The target is a DJ-1/PfpI domain-containing protein from Mycoplasmatota.

Target sequence: MNLLVIIEDNFKDVELVTPLTIFQTSQKFNKIDFYNPTLKVAKGVNGLAKIENIHNEININDYDMVFIPGGPGSQDLRKNLKSINIINQLYEKMNKKLVAICDAPNVLSEHKIIQNEKFSSYPTDWSSEYRTSNWTTELISKSNNKLYTGNSPYSSAKLAFMVIIEVFGYDVALKTYQIFAGSPDAKEIVL

Starting nanobody, numbered sequentially along the chain: QVQLVESGGGVVQPGRSLRLSCAASGFTFSASHQGWYRQAPGKQRELVASINADYDYINYADSVKGRFTISRDNSKNTMYLQMNSLKPEDTAVYYCAKYGREGNKFYQYWGQGTQVTVSS

Computed backbone of the complex, before any changes:
Amino acid sequence: MNLLVIIEDNFKDVELVTPLTIFQTSQKFNKIDFYNPTLKVAKGVNGLAKIENIHNEININDYDMVFIPGGPGSQDLRKNLKSINIINQLYEKMNKKLVAICDAPNVLSEHKIIQNEKFSSYPTDWSSEYRTSNWTTELISKSNNKLYTGNSPYSSAKLAFMVIIEVFGYDVALKTYQIFAGSPDAKEIVL
Amino acid sequence: QVQLVESGGGVVQPGRSLRLSCAASGFTFSASHQGWYRQAPGKQRELVASINADYDYINYADSVKGRFTISRDNSKNTMYLQMNSLKPEDTAVYYCAKYGREGNKFYQYWGQGTQVTVSS
Repeated sequence: MNLLVIIEDNFKDVELVTPLTIFQTSQKFNKIDFYNPTLKVAKGVNGLAKIENIHNEININDYDMVFIPGGPGSQDLRKNLKSINIINQLYEKMNKKLVAICDAPNVLSEHKIIQNEKFSSYPTDWSSEYRTSNWTTELISKSNNKLYTGNSPYSSAKLAFMVIIEVFGYDVALKTYQIFAGSPDAKEIVL
Repeated sequence: QVQLVESGGGVVQPGRSLRLSCAASGFTFSASHQGWYRQAPGKQRELVASINADYDYINYADSVKGRFTISRDNSKNTMYLQMNSLKPEDTAVYYCAKYGREGNKFYQYWGQGTQVTVSS
């Protein structure tokens, strides 16, 4: 699979790094590209992660899945209509898989990319009007076989493993877990 | 309550075919990733084939590629395994499975299995 990451400055470091490390460990992602229409570099809000290979132009036909980390960078995403349009084209028009975490699902609800789908998100004060009847306090959620959301930095690993299970199967996810958790004899995934 | 019931196993000669069925209930079948596993005597359970909810990823064990076909019928909540060109090494108990979550654990629900014996 080819993964597109929609990135903003001040993304939540663990919400990017943990899922991407798990995805890479699965060996099922051929390409992981970062997109922002203007940034050359994005820095995590915790000062721990830095992304330097950001594409300012992409071909949306190259990607099977889009991933959006949360954090304070979600406030910039709210205003970034180029990125919002790419997400909407991939998810709504091309029926591709969408993974979002923390405050990012709130942005998707604001822009009506998430409409009736069940979703998890961080309960930020700004997003209360966009957390409607389809919002849940669950740590992670799956909807319509395409939408995968997590509510917090704490949900990062569990969200990534749910995505691997749903897309590639339990055996791939268990092998990934055995490596990622240092548990080569594990018979189940415990997070 | 998740229930998975395998059927269609039996004793066959090498080169023959069998079709296994897995009747499912207690979950949204069309939204679930599912698979067939097998366990030969004294061996660990191994993946045979799996299929995701969107049908855009189907995985086969190398030992069965080109001989076995996984499929499902969402209207009957039933998953199938068509097994062609059977070999003695395909002798095993075949299980259908789906994944689940309980608290912090991701695990698979298993059926009771159906025996397939390939002998000359």

All structures and outcomes here are predicted rather than measured, and real binding may differ.

## Step 1: Y99F

With Y99F in the binder's CDR3, the modelled complex seems more loosely bound. Tyr99 rests against the target's Ile165 and Glu166 and hydrogen-bonds to the latter. Phenylalanine lacks the hydroxyl for that bond, a possible cause, though the variant cannot be placed reliably. Tyrosine stays.

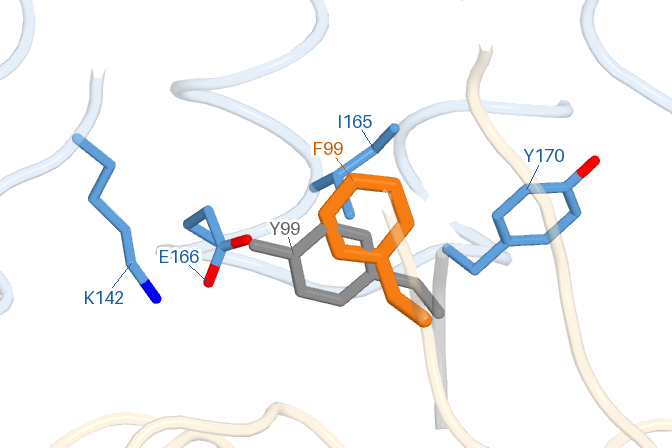
Y99F, with the old side chain in gray, the new one in orange, and target residues Lys142, Ile165, Glu166 and Tyr170 in blue. The close-ups each come from a single predicted structure, whose polar contacts are dashed; some don't hold up in repeat predictions, and the text doesn't count them.

## Step 2: K105H

For K105H, also in CDR3, the predicted verdict is an impaired binder. Lys105 lies against the target's Val190 and forms a salt bridge with Glu188. The shorter, mostly neutral histidine probably gives up that pairing, although its position is uncertain. Lysine is kept.

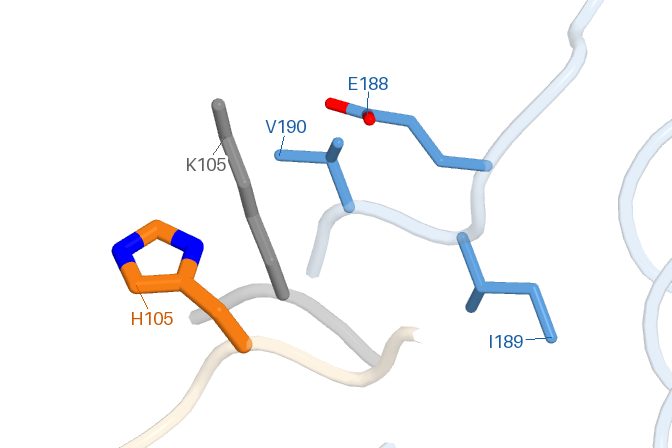
K105H laid onto the earlier design's pose, beside target residues Glu188, Ile189 and Val190.

## Step 3: A31S and H33V

The variant with A31S and H33V in CDR1 is expected to bind more tightly than the working design, so far the starting sequence. Position 31 keeps its backbone hydrogen bond to the target's Lys142. His33 bonds to the backbone of target Glu166 and touches Phe168 and Gly169, whereas the compact valine simply sits against Glu166. Neither substitution can be credited alone, and both carry forward.

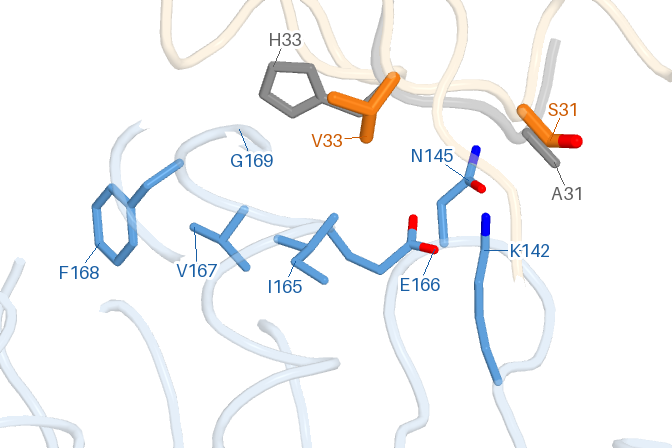
A31S and H33V with target residues Lys142, Asn145 and Ile165 through Gly169.

## Step 4: Y107L

With Y107L in CDR3, the predicted complex looks more tightly bound. Tyr107 only grazes the target's Tyr170, and leucine brushes Tyr170 and Glu188, while the binder's Lys105 regains contact with target Val190. A smaller side chain may help the loop settle, but these faint contacts explain little. Leu107 joins the working design.

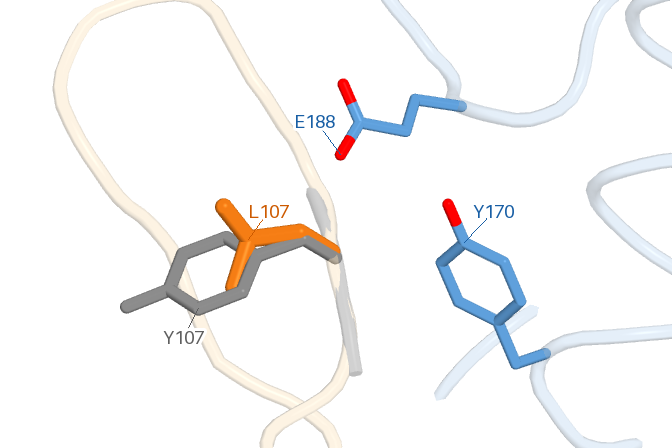
Y107L near target residues Tyr170 and Glu188.

## Step 5: F106I

The prediction for F106I in CDR3 is a severely impaired binder. Phe106 nestles among the target's Ile140, Lys158, Phe161, Met162, Ile165, Ile189 and Leu191. Isoleucine preserves the backbone hydrogen bonds to target Tyr170 and Ile189, but its side chain meets only Ile165 and Tyr170, apparently too short to fill this greasy pocket.

Neighboring contacts shift both ways: the binder's Tyr99 recovers its bond to target Glu166, for example, while its Arg101 leaves Ile140 and approaches the like-charged Lys158. Phenylalanine stays.

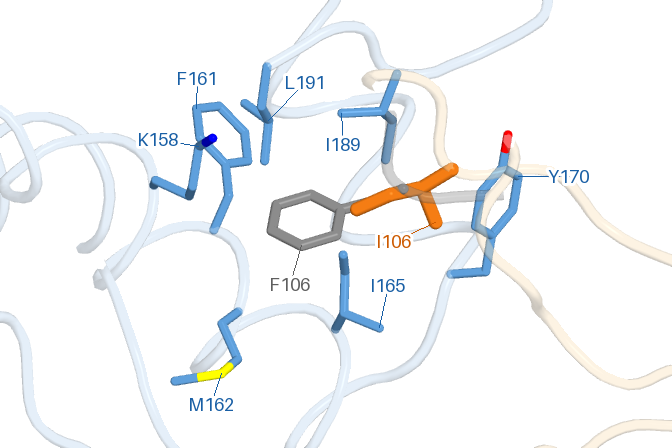
F106I among target residues including Phe161, Met162, Ile165, Tyr170 and Ile189.

## Step 6: S31Q

The S31Q variant is expected to bind about as well as the working design. This CDR1 position holds the target's Lys142 through its backbone in both cases, which may be why a longer polar side chain changes little. Serine remains.

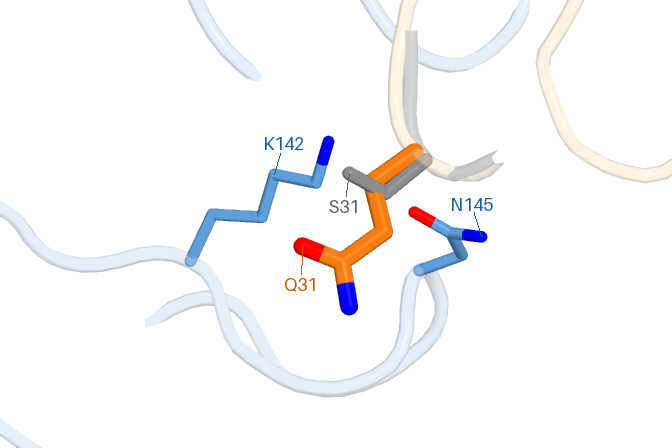
S31Q beside target residues Lys142 and Asn145.

## Step 7: F106R

With F106R, the modelled complex seems far more loosely bound. No trustworthy placement emerges, but putting a charge where the phenyl ring meets mostly hydrophobic target residues and the positive Lys158 is likely to be costly. Like isoleucine, arginine appears a poor stand-in for the ring, and it is dropped.

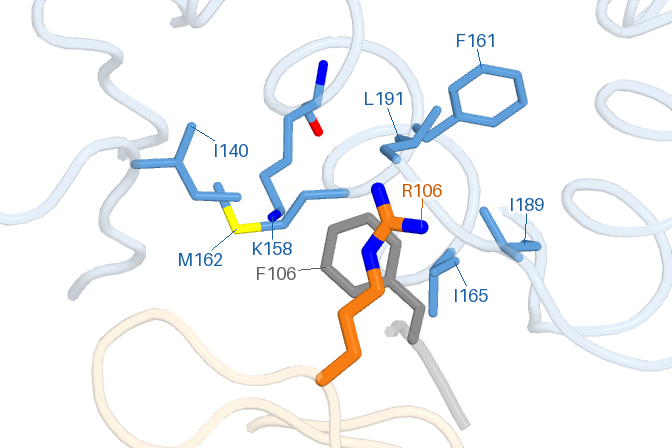
F106R laid onto the earlier design's pose, among target residues including Ile140, Lys158, Phe161 and Leu191.

## Step 8: Q108L

For Q108L, late in CDR3, the computed verdict is an improved binder. Both side chains lean on the target's Tyr170, so the partner is unchanged. Leucine plausibly offers that aromatic ring a better nonpolar surface than glutamine's amide does. The working design takes on Leu108.

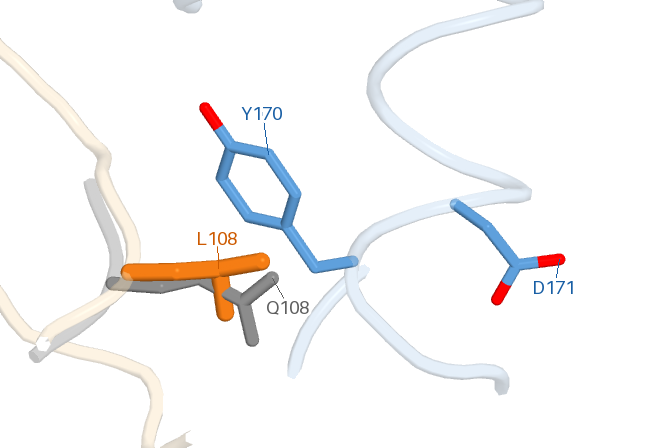
Q108L next to target residues Tyr170 and Asp171.

## Step 9: Q34M

The Q34M variant is predicted to bind much like the working design. Neither residue at this CDR1 position keeps in touch with the target. The binder's Ser30 picks up a backbone hydrogen bond to target Asn145, without evident benefit, and Gln34 is retained.

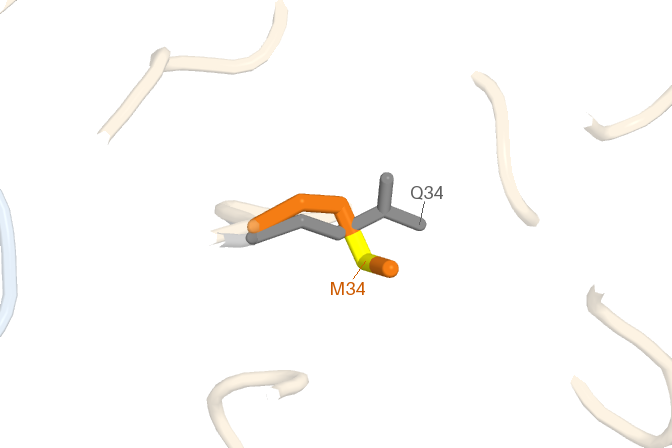
Q34M, with no target residue close enough to draw.

## Step 10: Y55G

With Y55G in CDR2, the computed complex seems just as tightly bound. Neither tyrosine nor glycine makes a lasting target contact here, which suggests the ring is dispensable. A hydrogen bond appears between the binder's Gln44 and target Lys187, but the substitution is not adopted.

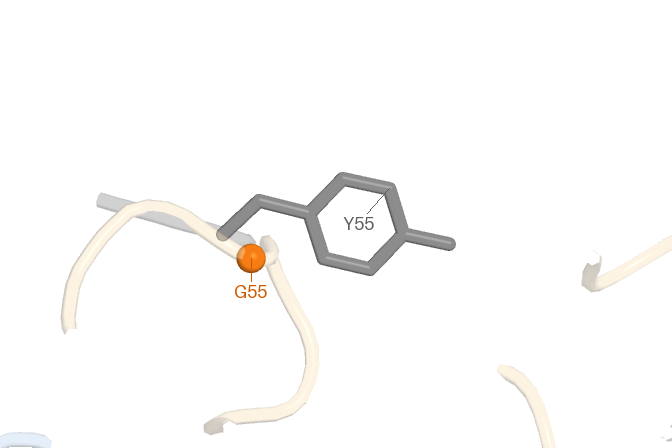
Y55G, with no target residue near enough to show.

## Step 11: S31H and L108W

Pairing S31H in CDR1 with L108W in CDR3 gives a binder predicted to be greatly impaired. Ser31 bonds to the target's Lys142 and Leu108 touches its Tyr170, but the variant's placement is too uncertain to follow either contact. Either larger ring could crowd the interface, and their effects cannot be separated. Both are discarded.

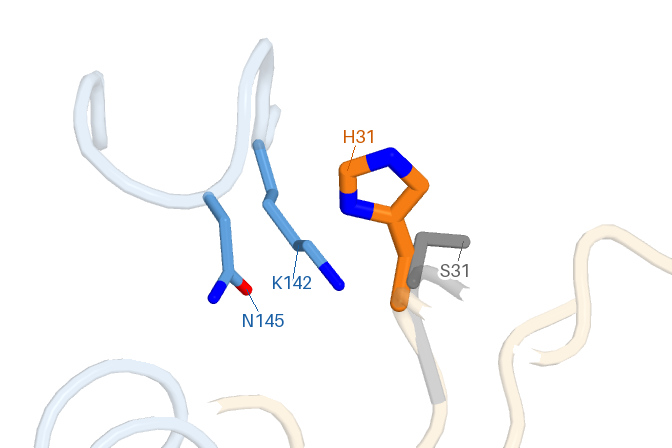
S31H with target residues Lys142 and Asn145.

## Step 12: Y99M and L107I

The CDR3 variant with Y99M and L107I is expected to bind far less tightly than the working design. Methionine keeps Tyr99's contact with target Ile165 but trades Glu166 for Tyr170. Ile107 still skims Tyr170 and no longer reaches Glu188. Losing tyrosine is a reasonable suspect given step 1, though isoleucine's branching near the backbone could also disturb the loop. Neither is kept.

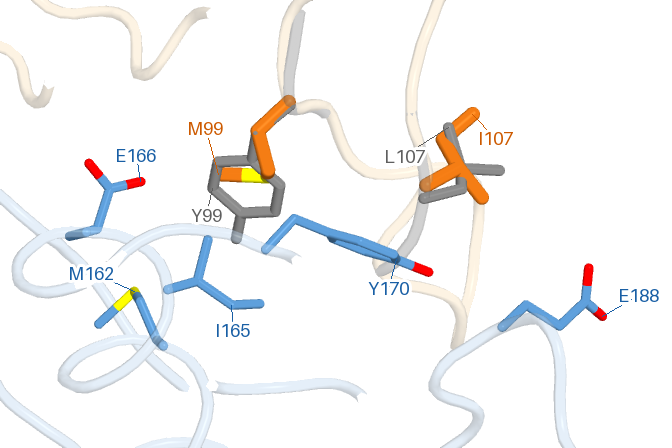
Y99M and L107I with target residues Met162, Ile165, Glu166, Tyr170 and Glu188.

## Step 13: R101Y

With R101Y in CDR3, the predicted complex looks much more loosely bound. Arg101 lies along the target's Ile140, while tyrosine finds no stable partner. Arginine's flexible reach may matter, as may its charge, which pairs with target Glu138 in the starting design. Arginine stays.

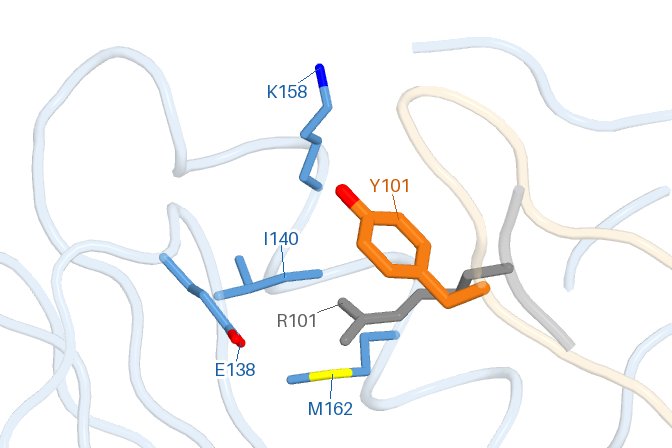
R101Y near target residues Glu138, Ile140, Lys158 and Met162.

## Step 14: S31Q and S50W

For S31Q in CDR1 with S50W in CDR2, the modelled result is an impaired binder. Gln31 keeps the bond to target Lys142 and adds contact with Asn145. Trp50 reaches the target's Gly169 and Tyr170, where serine has no regular partner. Other gains include a salt bridge from the binder's Asp56 to target Lys97.

These added contacts do not explain the decline. Since S31Q alone is neutral in step 6, suspicion falls on the bulky tryptophan or the combination. Neither carries forward.

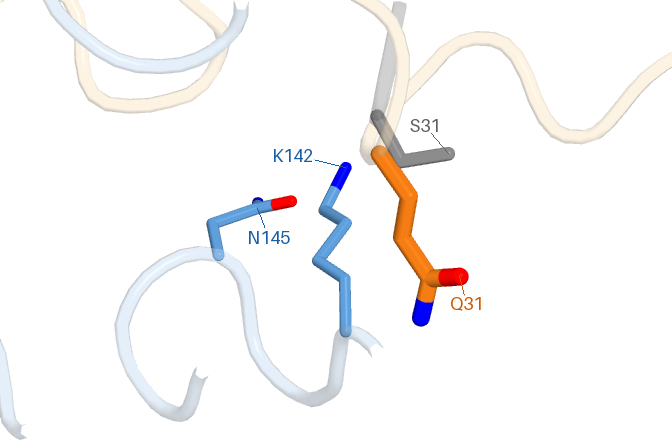
S31Q alongside target residues Lys142 and Asn145.

## Step 15: N104G

The N104G variant is predicted to bind less tightly than the working design. The main-chain hydrogen bond between this CDR3 position and the target's Leu191 survives, so the contacts offer no explanation. Glycine may make the loop floppier and costlier to hold in place. Asparagine remains.

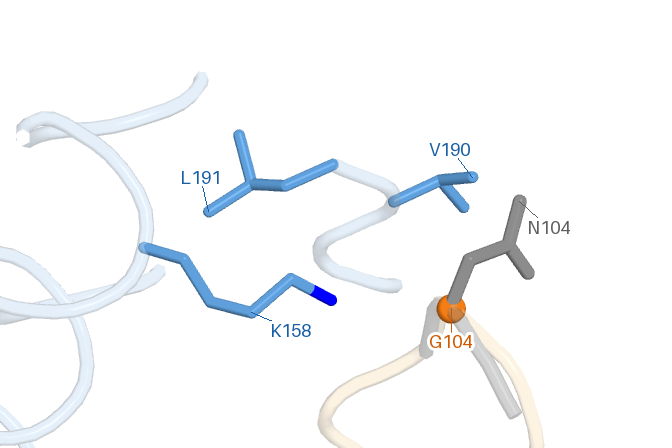
N104G beside target residues Lys158, Val190 and Leu191.

## Step 16: V33Y

With V33Y in CDR1, the modelled complex seems far more loosely bound. Tyrosine exchanges valine's contact with target Glu166 for Gly169 and Tyr170. The binder's Ala53 now meets target Asn145, but its Phe106 loses Leu191, hinting that the large ring nudges the interface out of position. Valine is kept.

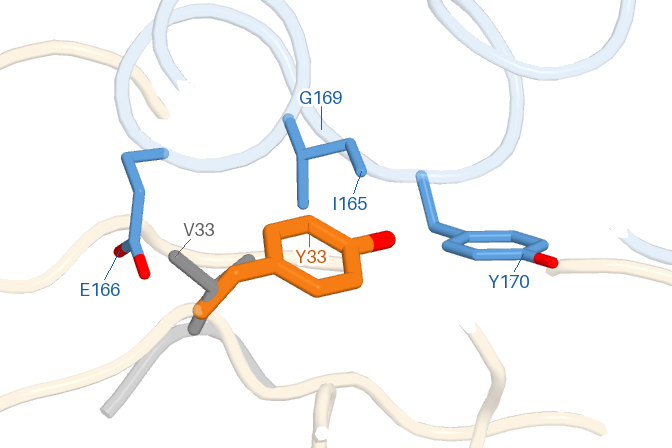
V33Y with target residues Ile165, Glu166, Gly169 and Tyr170.

## Step 17: V33N

For V33N, the predicted verdict is a much poorer binder. Asparagine replaces valine's packing against target Glu166 with hydrogen bonds to the backbone of Ile165 and Glu166. Those bonds may not repay the cost of stripping water from the amide. Together with the histidine and tyrosine variants, this suggests a site suited to something small and nonpolar, and Val33 stays.

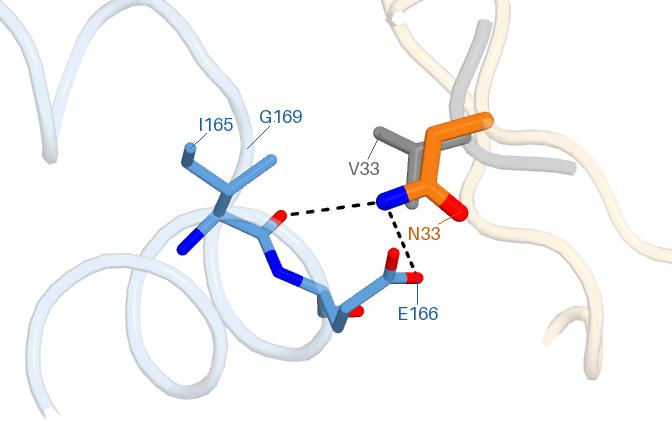
V33N with target residues Ile165, Glu166 and Gly169.

## What the predictions favor

The best design in the series is the one from step 8, carrying A31S, H33V, Y107L and Q108L. It is predicted to bind far better than the start, with moderate confidence in the modelled interface.

Final sequence: QVQLVESGGGVVQPGRSLRLSCAASGFTFSSSVQGWYRQAPGKQRELVASINADYDYINYADSVKGRFTISRDNSKNTMYLQMNSLKPEDTAVYYCAKYGREGNKFLLYWGQGTQVTVSS

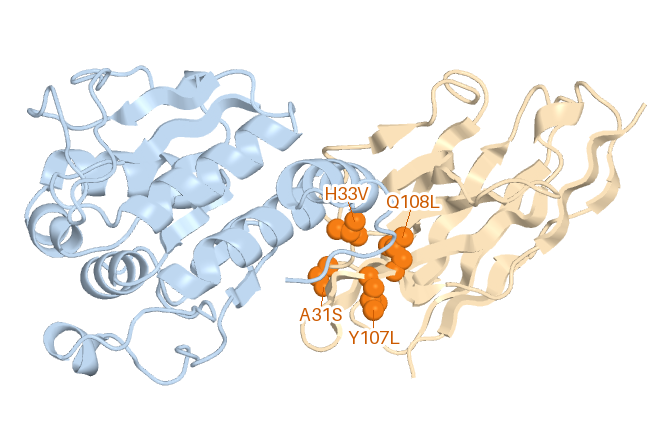
The whole final complex, with the target in pale blue, the binder in pale orange and the side chains that differ from the start as orange spheres.

The predictions favor an interface built around CDR3. Phe106 fills the target's hydrophobic pocket, while the backbone at binder positions 104 and 106 bonds to the target's C-terminal stretch. Around this anchor, they prefer tyrosine at 99 against target Ile165 and Glu166, arginine at 101 along Ile140, and a positive lysine at 105 opposite Glu188. Leucine suits both 107 and 108, near target Tyr170.

In CDR1, position 33 does best with compact, nonpolar valine, while 31 binds through its backbone and accepts serine or glutamine. CDR2 adds polar contacts that no step tests directly: the binder's Asn52, Asp54 and Tyr57 meet the target's Val167 backbone, Lys97 and Lys28, respectively.

The predictions argue against a smaller or charged residue at 106, a bulky or polar one at 33, tyrosine at 101 and glycine at 104. Tryptophan at 50 or 108 is also suspect, though each appears only alongside another substitution. Extra contacts alone are no sign of tighter predicted binding here, and the size and polarity of each side chain seem to matter more.